Editing a minibinder against an RGS domain-containing protein from Spongospora subterranea

Target sequence: MYKLGKGGQASATNDTKQHELERFLRTEKGFAAFKAHLMKEFSVENLLFWSDVQKFKASCTGDSQMTSSTLQIANDIYHKYLAEEAPLEVNLPSELIKQFRQEIFVLSLDGSTINSNTFDKAAFQILELMKVDSLKRFLLTNPPSWSEFQEENSDRPISIR

Starting binder sequence: SKWDDKTPPEQLDYLTRKEAALEQKIADMERLIRTDGGNADVYRELKRLAEAALERTRRLLARLRAQ

Predicted starting complex, target first:
């Protein structure tokens, strides 16, 4: 969960910076560069989690009923990142991780507790964590991928869509 | 606690736990290479990093045990 900081303008800048990281990660060059950075820091699970959530959301088109393949994707995300002793466990607030372990994924045989927004809070928290921690160190390396990204985005009109 | 504040038995316990955790990490990466091959390049690199850390941990354990 991100918080509005004191002095409103810094809070708006912080929100813009998180949105900017998300846009960077949606580019092929940005994702690859940040992935390489996180692998060196032994924290790439954060990016993999965020990426898998985006793939899950893409598999959940419209108001469609959850398919067995979409439920399998959700279960894979849970066991890879969120379950007790998950091999790529991500760091989340205890209240949120308990919700996954004790409500959403506990013994539910039909997946009725799972929808397209199931991972949204967690993905937002992980993106915030990467912004305040890993992104700072990435930017200190003066990465060309970031500079190129910023030049391209400052020259392009914002899509209204 | 910080490493410098640990007694030798506490240092041994810490490194023994770290050794076990690294062995589990390696096994997990091997499993993920088989079950999630689309990210196998990541899992191979994470495995290599864990193996290097395990080697260093085992060297420290050997030194502590020789004292």
């Amino acid at each position: 969960m991100y918080k509005l900081g004191k002095g409103g303008q810094a809070s708006a800048t912080n929100d813009t910076k998180q949105h900017e990281l998300e846009r960077f990660l949606r580019t092929e060059k940005g994702f690859a560069a940040f992935k390489a950075h996180l692998m060196k820091e032994f924290s790439v699970e954060n990016l993999l989690f965020w990426s898998d959530v985006q793939k899950f959301k893409a598999s959940c088109t419209g108001d469609s009923q959850m398919t067995s393949s979409t439920l399998q994707i959700a279960n894979d995300i849970y066991h890879k990142y969120l379950a007790e002793e998950a091999p790529l466990e991500v760091n989340l607030p205890s209240e949120l991780i308990k919700q996954f372990r004790q409500e959403i994924f506990v013994l539910s045989l039909d997946g009725s507790t799972i929808n397209s927004n199931t991972f949204d809070k967690a993905a937002f928290q992980i993106l915030e964590l990467m912004k305040v921690d890993s992104l700072k160190r990435f930017l200190l390396t003066n990465p060309p991928s970031w500079s190129e990204f910023q030049e391209e985005n400052s020259d392009r009109p914002i899509s209204i869509r | 606690s910080k490493w410098d504040d640990k007694t030798p038995p506490e240092q041994l316990d810490y490194l023994t736990r770290k050794e076990a955790a690294l062995e589990q990490k390696i096994a997990d990466m091997e499993r993920l290479i088989r079950t999630d091959g689309g990210n196998a390049d990541v899992y191979r690199e994470l495995k290599r990093l864990a193996e290097a850390a395990l080697e260093r941990t085992r060297r420290l354990l050997a030194r502590l045990r020789a004292q």

The 67-residue binder meets the target with two helices and the loop between them. On helix 1, D28, M29 and L32 lie against a target loop bearing P87 and L88, and Y43 reaches L88 from helix 2. Binder V42, E45, L46 and L49, also on helix 2, cover a hydrophobic patch formed by target M39, F42 and V44. Salt bridges join binder D36 to target K80 and binder D41 to target K35. Both chains have an E45, so watch which is meant.

All structures and changes in binding here are computed, not measured. Each round is compared with the baseline, the best design so far.

Round 1. Are K25Q and L46D bad news for binding? Prediction: yes, binding suffers greatly. In the baseline, binder L46 rests on target V44, while K25 only grazes target P87 and L88. The variant has no reliable placement on the target. A likely cause is the cost of pressing a charged aspartate against a hydrophobic surface, though K25Q may contribute. Neither edit is kept.

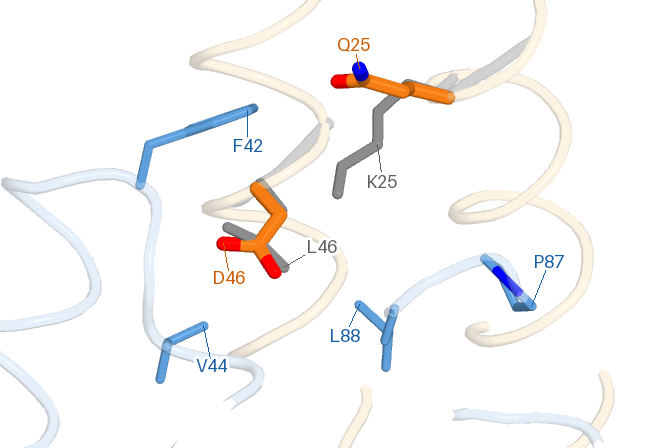
L46D and K25Q, overlaid on the baseline pose near target F42, V44, P87 and L88, with old side chains gray, new ones orange and target residues blue. In every panel, a dashed line is a polar contact in that particular model; only those that persist from model to model count as bonds in the text.

Round 2. Are R31F and D41I harmful or helpful to the complex? Prediction: harmful. Binder D41 pairs with target K35, a salt bridge that isoleucine cannot make. On helix 1, R31 only brushes target P87. Neither new side chain finds a steady contact, so the lost charge pair is the more plausible explanation. The baseline stands.

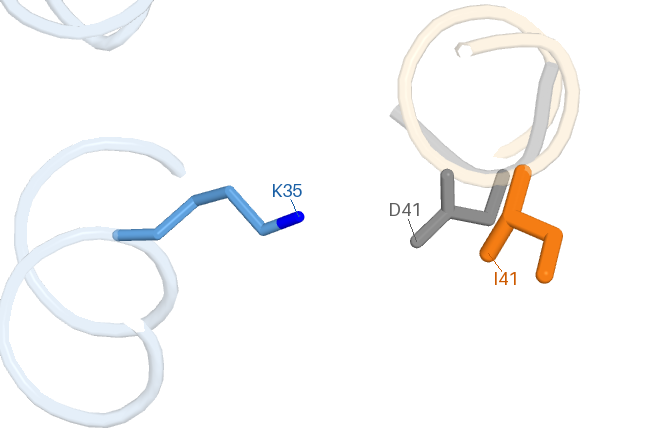
D41I beside target K35.

Round 3. Are D36I and L49I likely to hurt the interaction? Prediction: yes, badly. Binder D36 reaches from the loop to target K80, and L49 leans on target F42. With the edits, the binding pose becomes uncertain. Isoleucine removes the charge at 36 and moves the side-chain branch closer to the backbone at 49, and either could matter. Both edits are dropped.

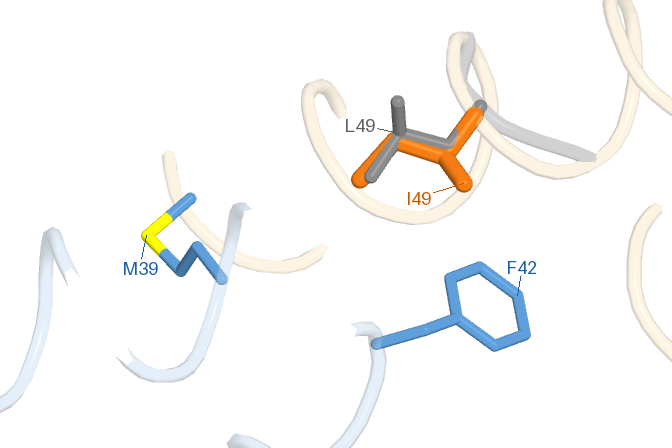
L49I, overlaid on the baseline pose near target M39 and F42.

Round 4. Imagine the baseline with only M29I and E45Y changed: how does its affinity compare? Prediction: roughly unchanged. Binder Y45 keeps the contact with target M39 and adds F42, while I29 gives up target L88 and just skims P87. Elsewhere, binder K25 gains target P87, N39 hydrogen-bonds to target K35, L32 trades target L88 for K80, and L46 loses target V44. Gains and losses appear to cancel, and the baseline stays.

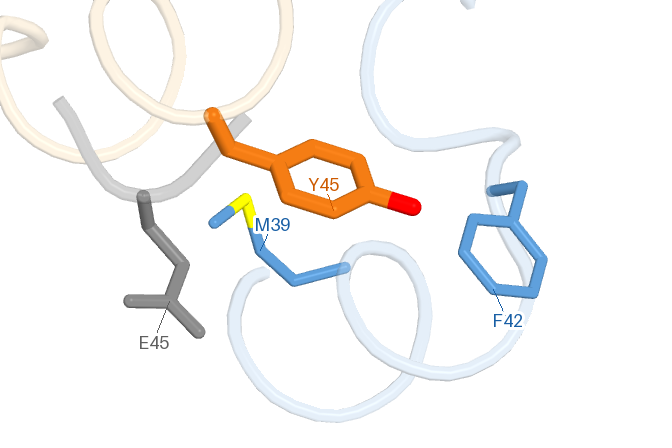
E45Y beside target M39 and F42.

Round 5. Do L32S and L49M spell trouble for binding? Prediction: yes, binding suffers. Binder L32 covers target P87 and L88, and L49 meets target F42. The variant's placement is too uncertain to read contacts from. Small, polar serine probably leaves the target loop less well covered, although the methionine's effect cannot be separated. Neither edit carries forward.

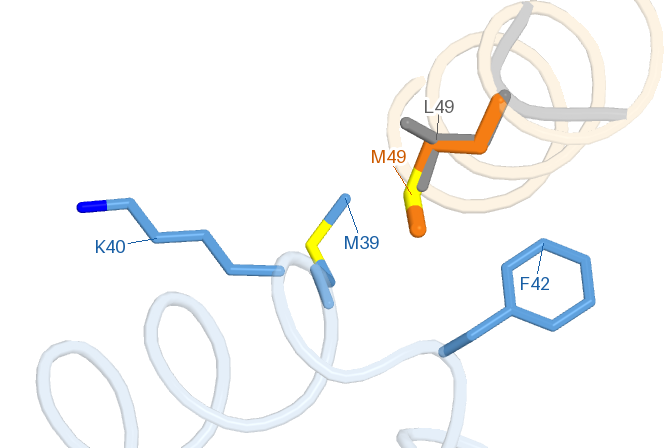
L49M, overlaid on the baseline pose near target M39, K40 and F42.

Round 6. Do R31M and Y43W harm or help the complex? Prediction: they harm it greatly. Binder R31 has only a marginal contact with target P87, whereas Y43 sits against target L88. No dependable pose emerges for the variant. Tryptophan is still aromatic, but its larger ring system may not fit the space that tyrosine occupies. The baseline is unchanged.

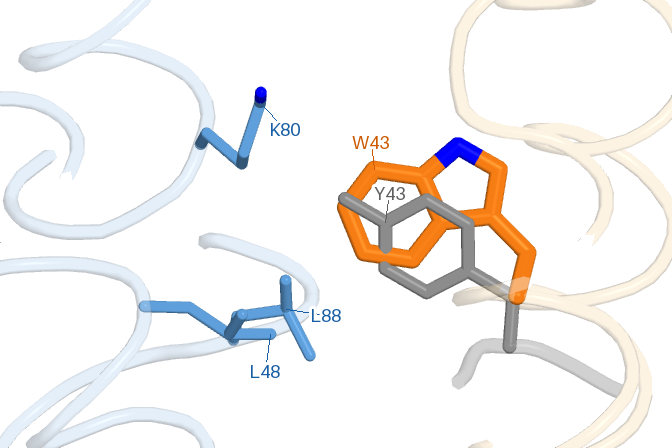
Y43W among target L48, K80 and L88.

Round 7. Would you expect D28I and L49W to hurt the interaction? Prediction: yes, they likely do. Binder D28 lies against target P87 and L49 against target F42. Hydrophobic replacements might seem to suit both partners, yet the variant cannot be placed with confidence. Shape may matter more here than added greasy surface, but the contacts do not settle the cause. Both edits are set aside.

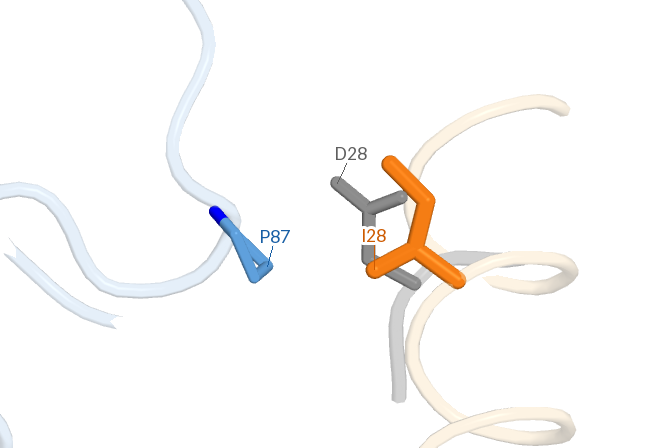
D28I beside target P87.

Round 8. Picture the baseline with just D28Q and L32I: what happens to its affinity? Prediction: it is much lower. Both original residues touch target P87, and L32 also reaches target L88. The new contacts are unknown because the pose is unreliable. Isoleucine matches leucine in size but branches nearer the backbone, which may spoil the fit on helix 1; D28Q may share the blame. The baseline holds.

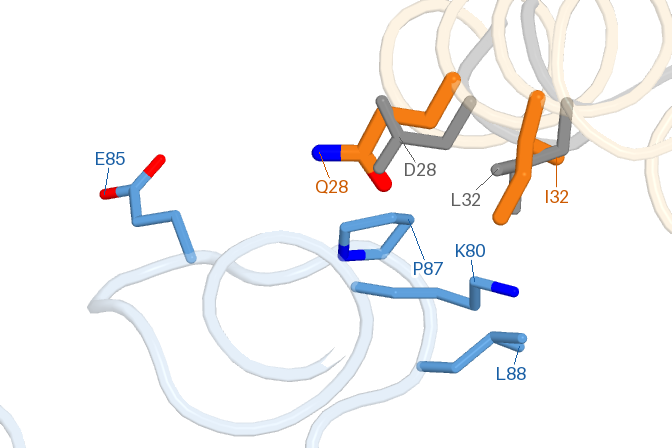
L32I and D28Q near target K80, E85, P87 and L88.

Round 9. Are V42A and L49Q bad news for binding? Prediction: no, good news, as binding rises. Binder V42 touches target K35, M39 and V44, whereas the smaller A42 keeps only V44. Q49 meets target F42 as leucine does. Binder N39 gains a hydrogen bond to target K35 and a contact with L48, while binder L32 shifts from target P87 to K80. Less bulk at 42 may let the loop settle closer, though neither edit is tested alone. Both enter the baseline.

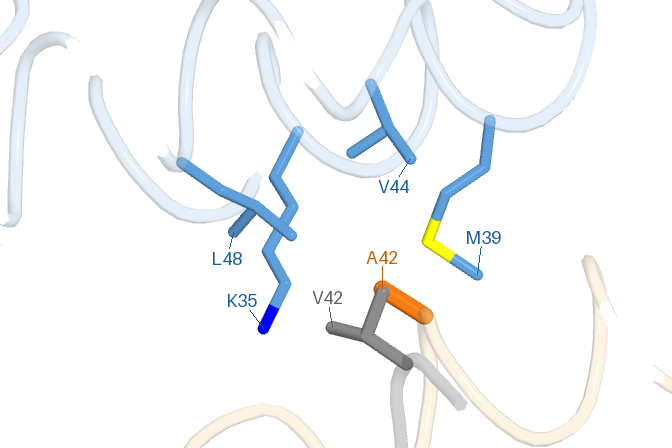
V42A among target K35, M39, V44 and L48.

Round 10. Are the binder edits E45Q and L46F harmful or helpful to the complex? Prediction: helpful. Q45 retains the contact with target M39, hydrogen-bonds to its backbone and reaches target F42. Unlike glutamate, glutamine can donate a hydrogen bond to a backbone carbonyl. Where L46 meets only target V44, the broader F46 also spans target E45 and L88. Binder Y43 now lies against target K80 and hydrogen-bonds to it. Either edit could account for the gain, and both carry forward.

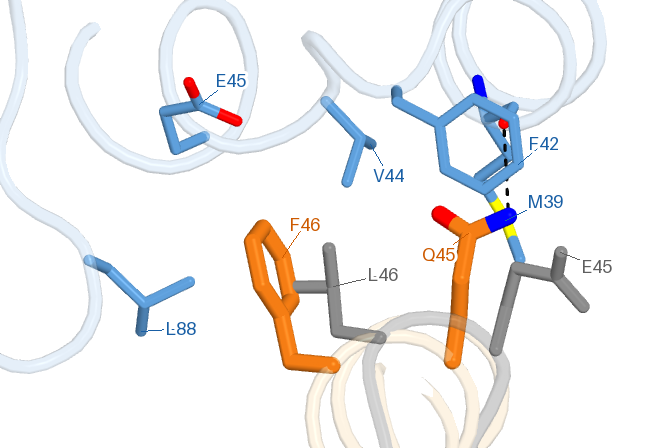
Binder L46F and E45Q near target M39, F42, V44, E45 and L88.

Round 11. Are M29N and E55A likely to hurt the interaction? Prediction: no, they should help. Binder M29 rests on target P87 and L88, which N29 only skims, and position 55 has no steady contact before or after. Binder A21 and K25 now meet target E85, with K25 forming a salt bridge, while F46 loses target V44. The benefit may be indirect, through a small repositioning of helix 1. This pair joins the baseline.

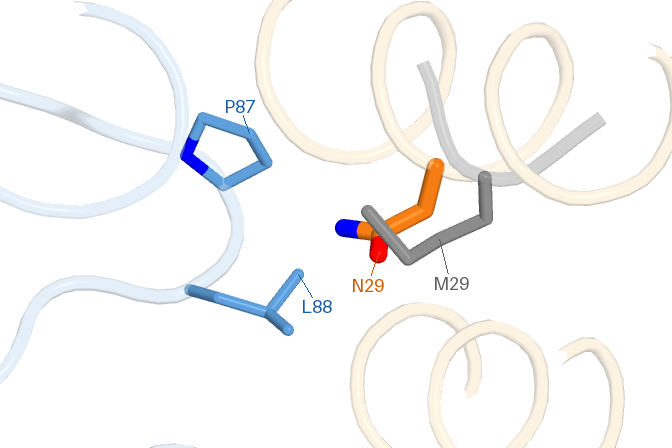
M29N beside target P87 and L88.

Round 12. Imagine a binder that differs from the baseline only by L15A and A53K: how does its affinity compare? Prediction: it is comparable. Neither position 15 on helix 1 nor position 53 on helix 2 steadily touches the target, before or after. That probably explains why changes in size and charge matter so little here. The edits are not retained.

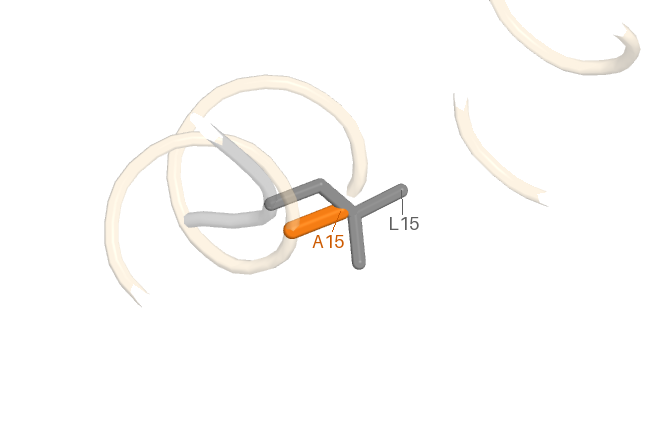
L15A, with no target residue near enough to draw.

Round 13. Are D41F and Y43R bad for binding? Prediction: yes, binding falls sharply. Binder D41 pairs with target K35 and touches M39, while Y43 hydrogen-bonds to target K80 and lies against it and L88. The variant lacks a trustworthy pose. Phenylalanine cannot form the salt bridge, and arginine would bring positive charge near target K80, so both edits are plausible culprits. Neither is kept.

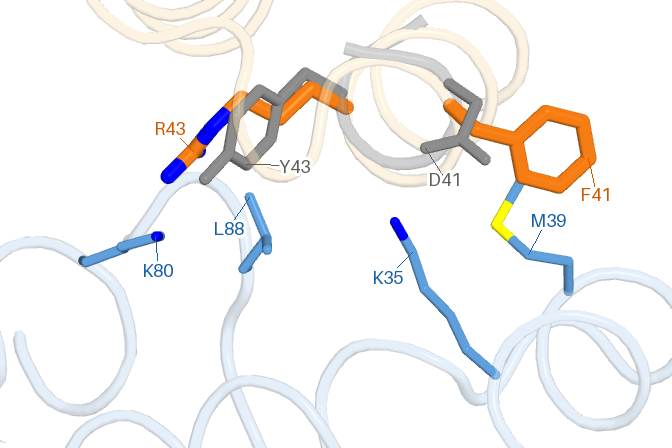
Y43R and D41F, overlaid on the baseline pose near target K35, M39, K80 and L88.

Round 14. Do A42K and F46N help or harm the complex? Prediction: they do great harm. Binder A42 lightly contacts target M39, V44 and L48, and F46 rests against target E45 and L88. How the variant sits is unclear. A long, charged lysine probably crowds that hydrophobic spot, while asparagine gives up the ring's broad surface. The baseline stays.

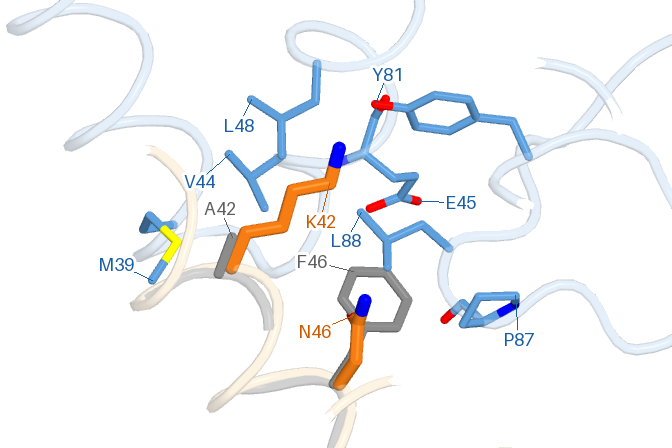
F46N and A42K, overlaid on the baseline pose near target M39, V44, E45, L48 and L88.

Round 15. Should we expect K25P and D36E to hurt the interaction? Prediction: yes, severely. Binder K25 and D36 form salt bridges with target E85 and K80 respectively, and the variant has no well-defined pose. Proline removes the positive charge and may distort helix 1. Glutamate keeps the negative charge with a longer reach, but its effect cannot be judged alongside the proline. Both edits are dropped.

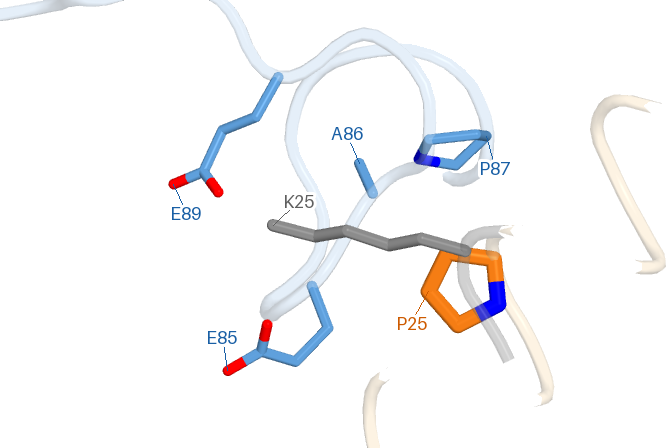
K25P, overlaid on the baseline pose near target E85, A86, P87 and E89.

Round 16. Suppose only Q45F and F46L are changed: how does affinity compare with the baseline? Prediction: it is far lower. Binder F45 still touches target M39 and F42, but cannot make glutamine's hydrogen bond to the M39 backbone. L46 keeps target L88 and loses target E45. Elsewhere, binder A42 gains target V44 and L32 loses target P87. The missing hydrogen bond and reduced coverage at 46 probably outweigh the gain. The baseline stands.

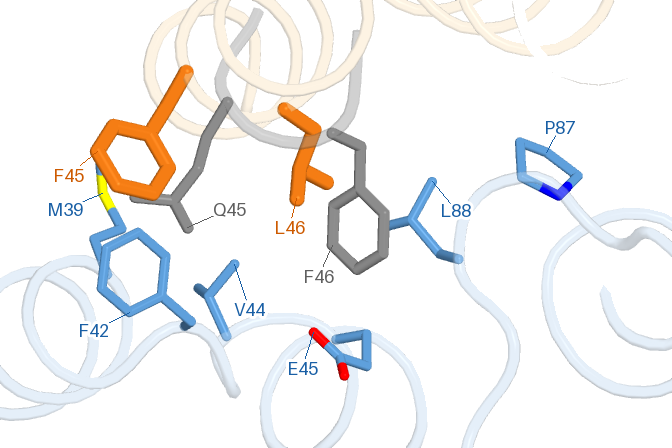
Q45F and F46L near target M39, F42, V44, E45, P87 and L88.

Round 17. Are L32I and Q49E bad news for binding? Prediction: yes, binding suffers greatly. In the baseline, binder L32 meets target K80 and P87, and Q49 just brushes target F42. The variant cannot be positioned reliably. L32I also accompanies the large loss in round 8, which suggests that leucine's shape matters, although a new charge beside target F42 could be costly too. Neither edit is kept.

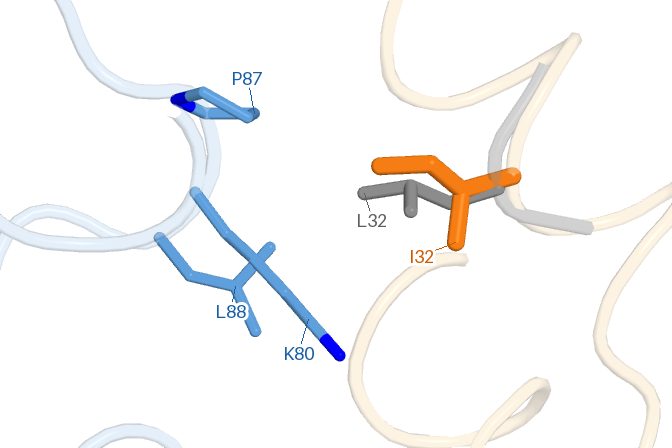
L32I, overlaid on the baseline pose near target K80, P87 and L88.

The best design overall comes from round 11. It carries M29N, V42A, E45Q, L46F, L49Q and E55A, has a confidently modelled interface, and is predicted to bind far better than the starting binder.

Final binder sequence: SKWDDKTPPEQLDYLTRKEAALEQKIADNERLIRTDGGNADAYRQFKRQAEAALARTRRLLARLRAQ

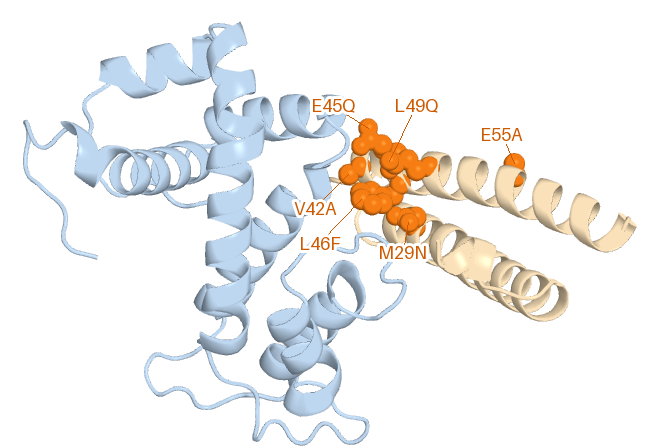
The whole final complex, with the target pale blue, the binder pale orange and side chains that differ from the start shown as orange spheres.

Against this target, the predictions favor a closely fitted hydrophobic center surrounded by polar partners. On binder helix 2, that means a small alanine at 42, phenylalanine at 46 against target E45 and L88, and tyrosine at 43 against target K80 and L88. Glutamine at 45 supplies a hydrogen bond to the target M39 backbone, and neutral glutamine is accommodated at 49. On helix 1, they favor keeping D28 and L32 against target P87, with room for a smaller, polar residue at 29.

Around that center, they favor complementary charges: binder K25 with target E85, D36 with target K80, and D41 with target K35, which also hydrogen-bonds to binder N39. They argue against removing those charges, putting charge at 42 or 46, replacing L32 or Y43 even with similar residues, or placing proline in helix 1. Because every round changes two residues, each preference for a single position remains an inference.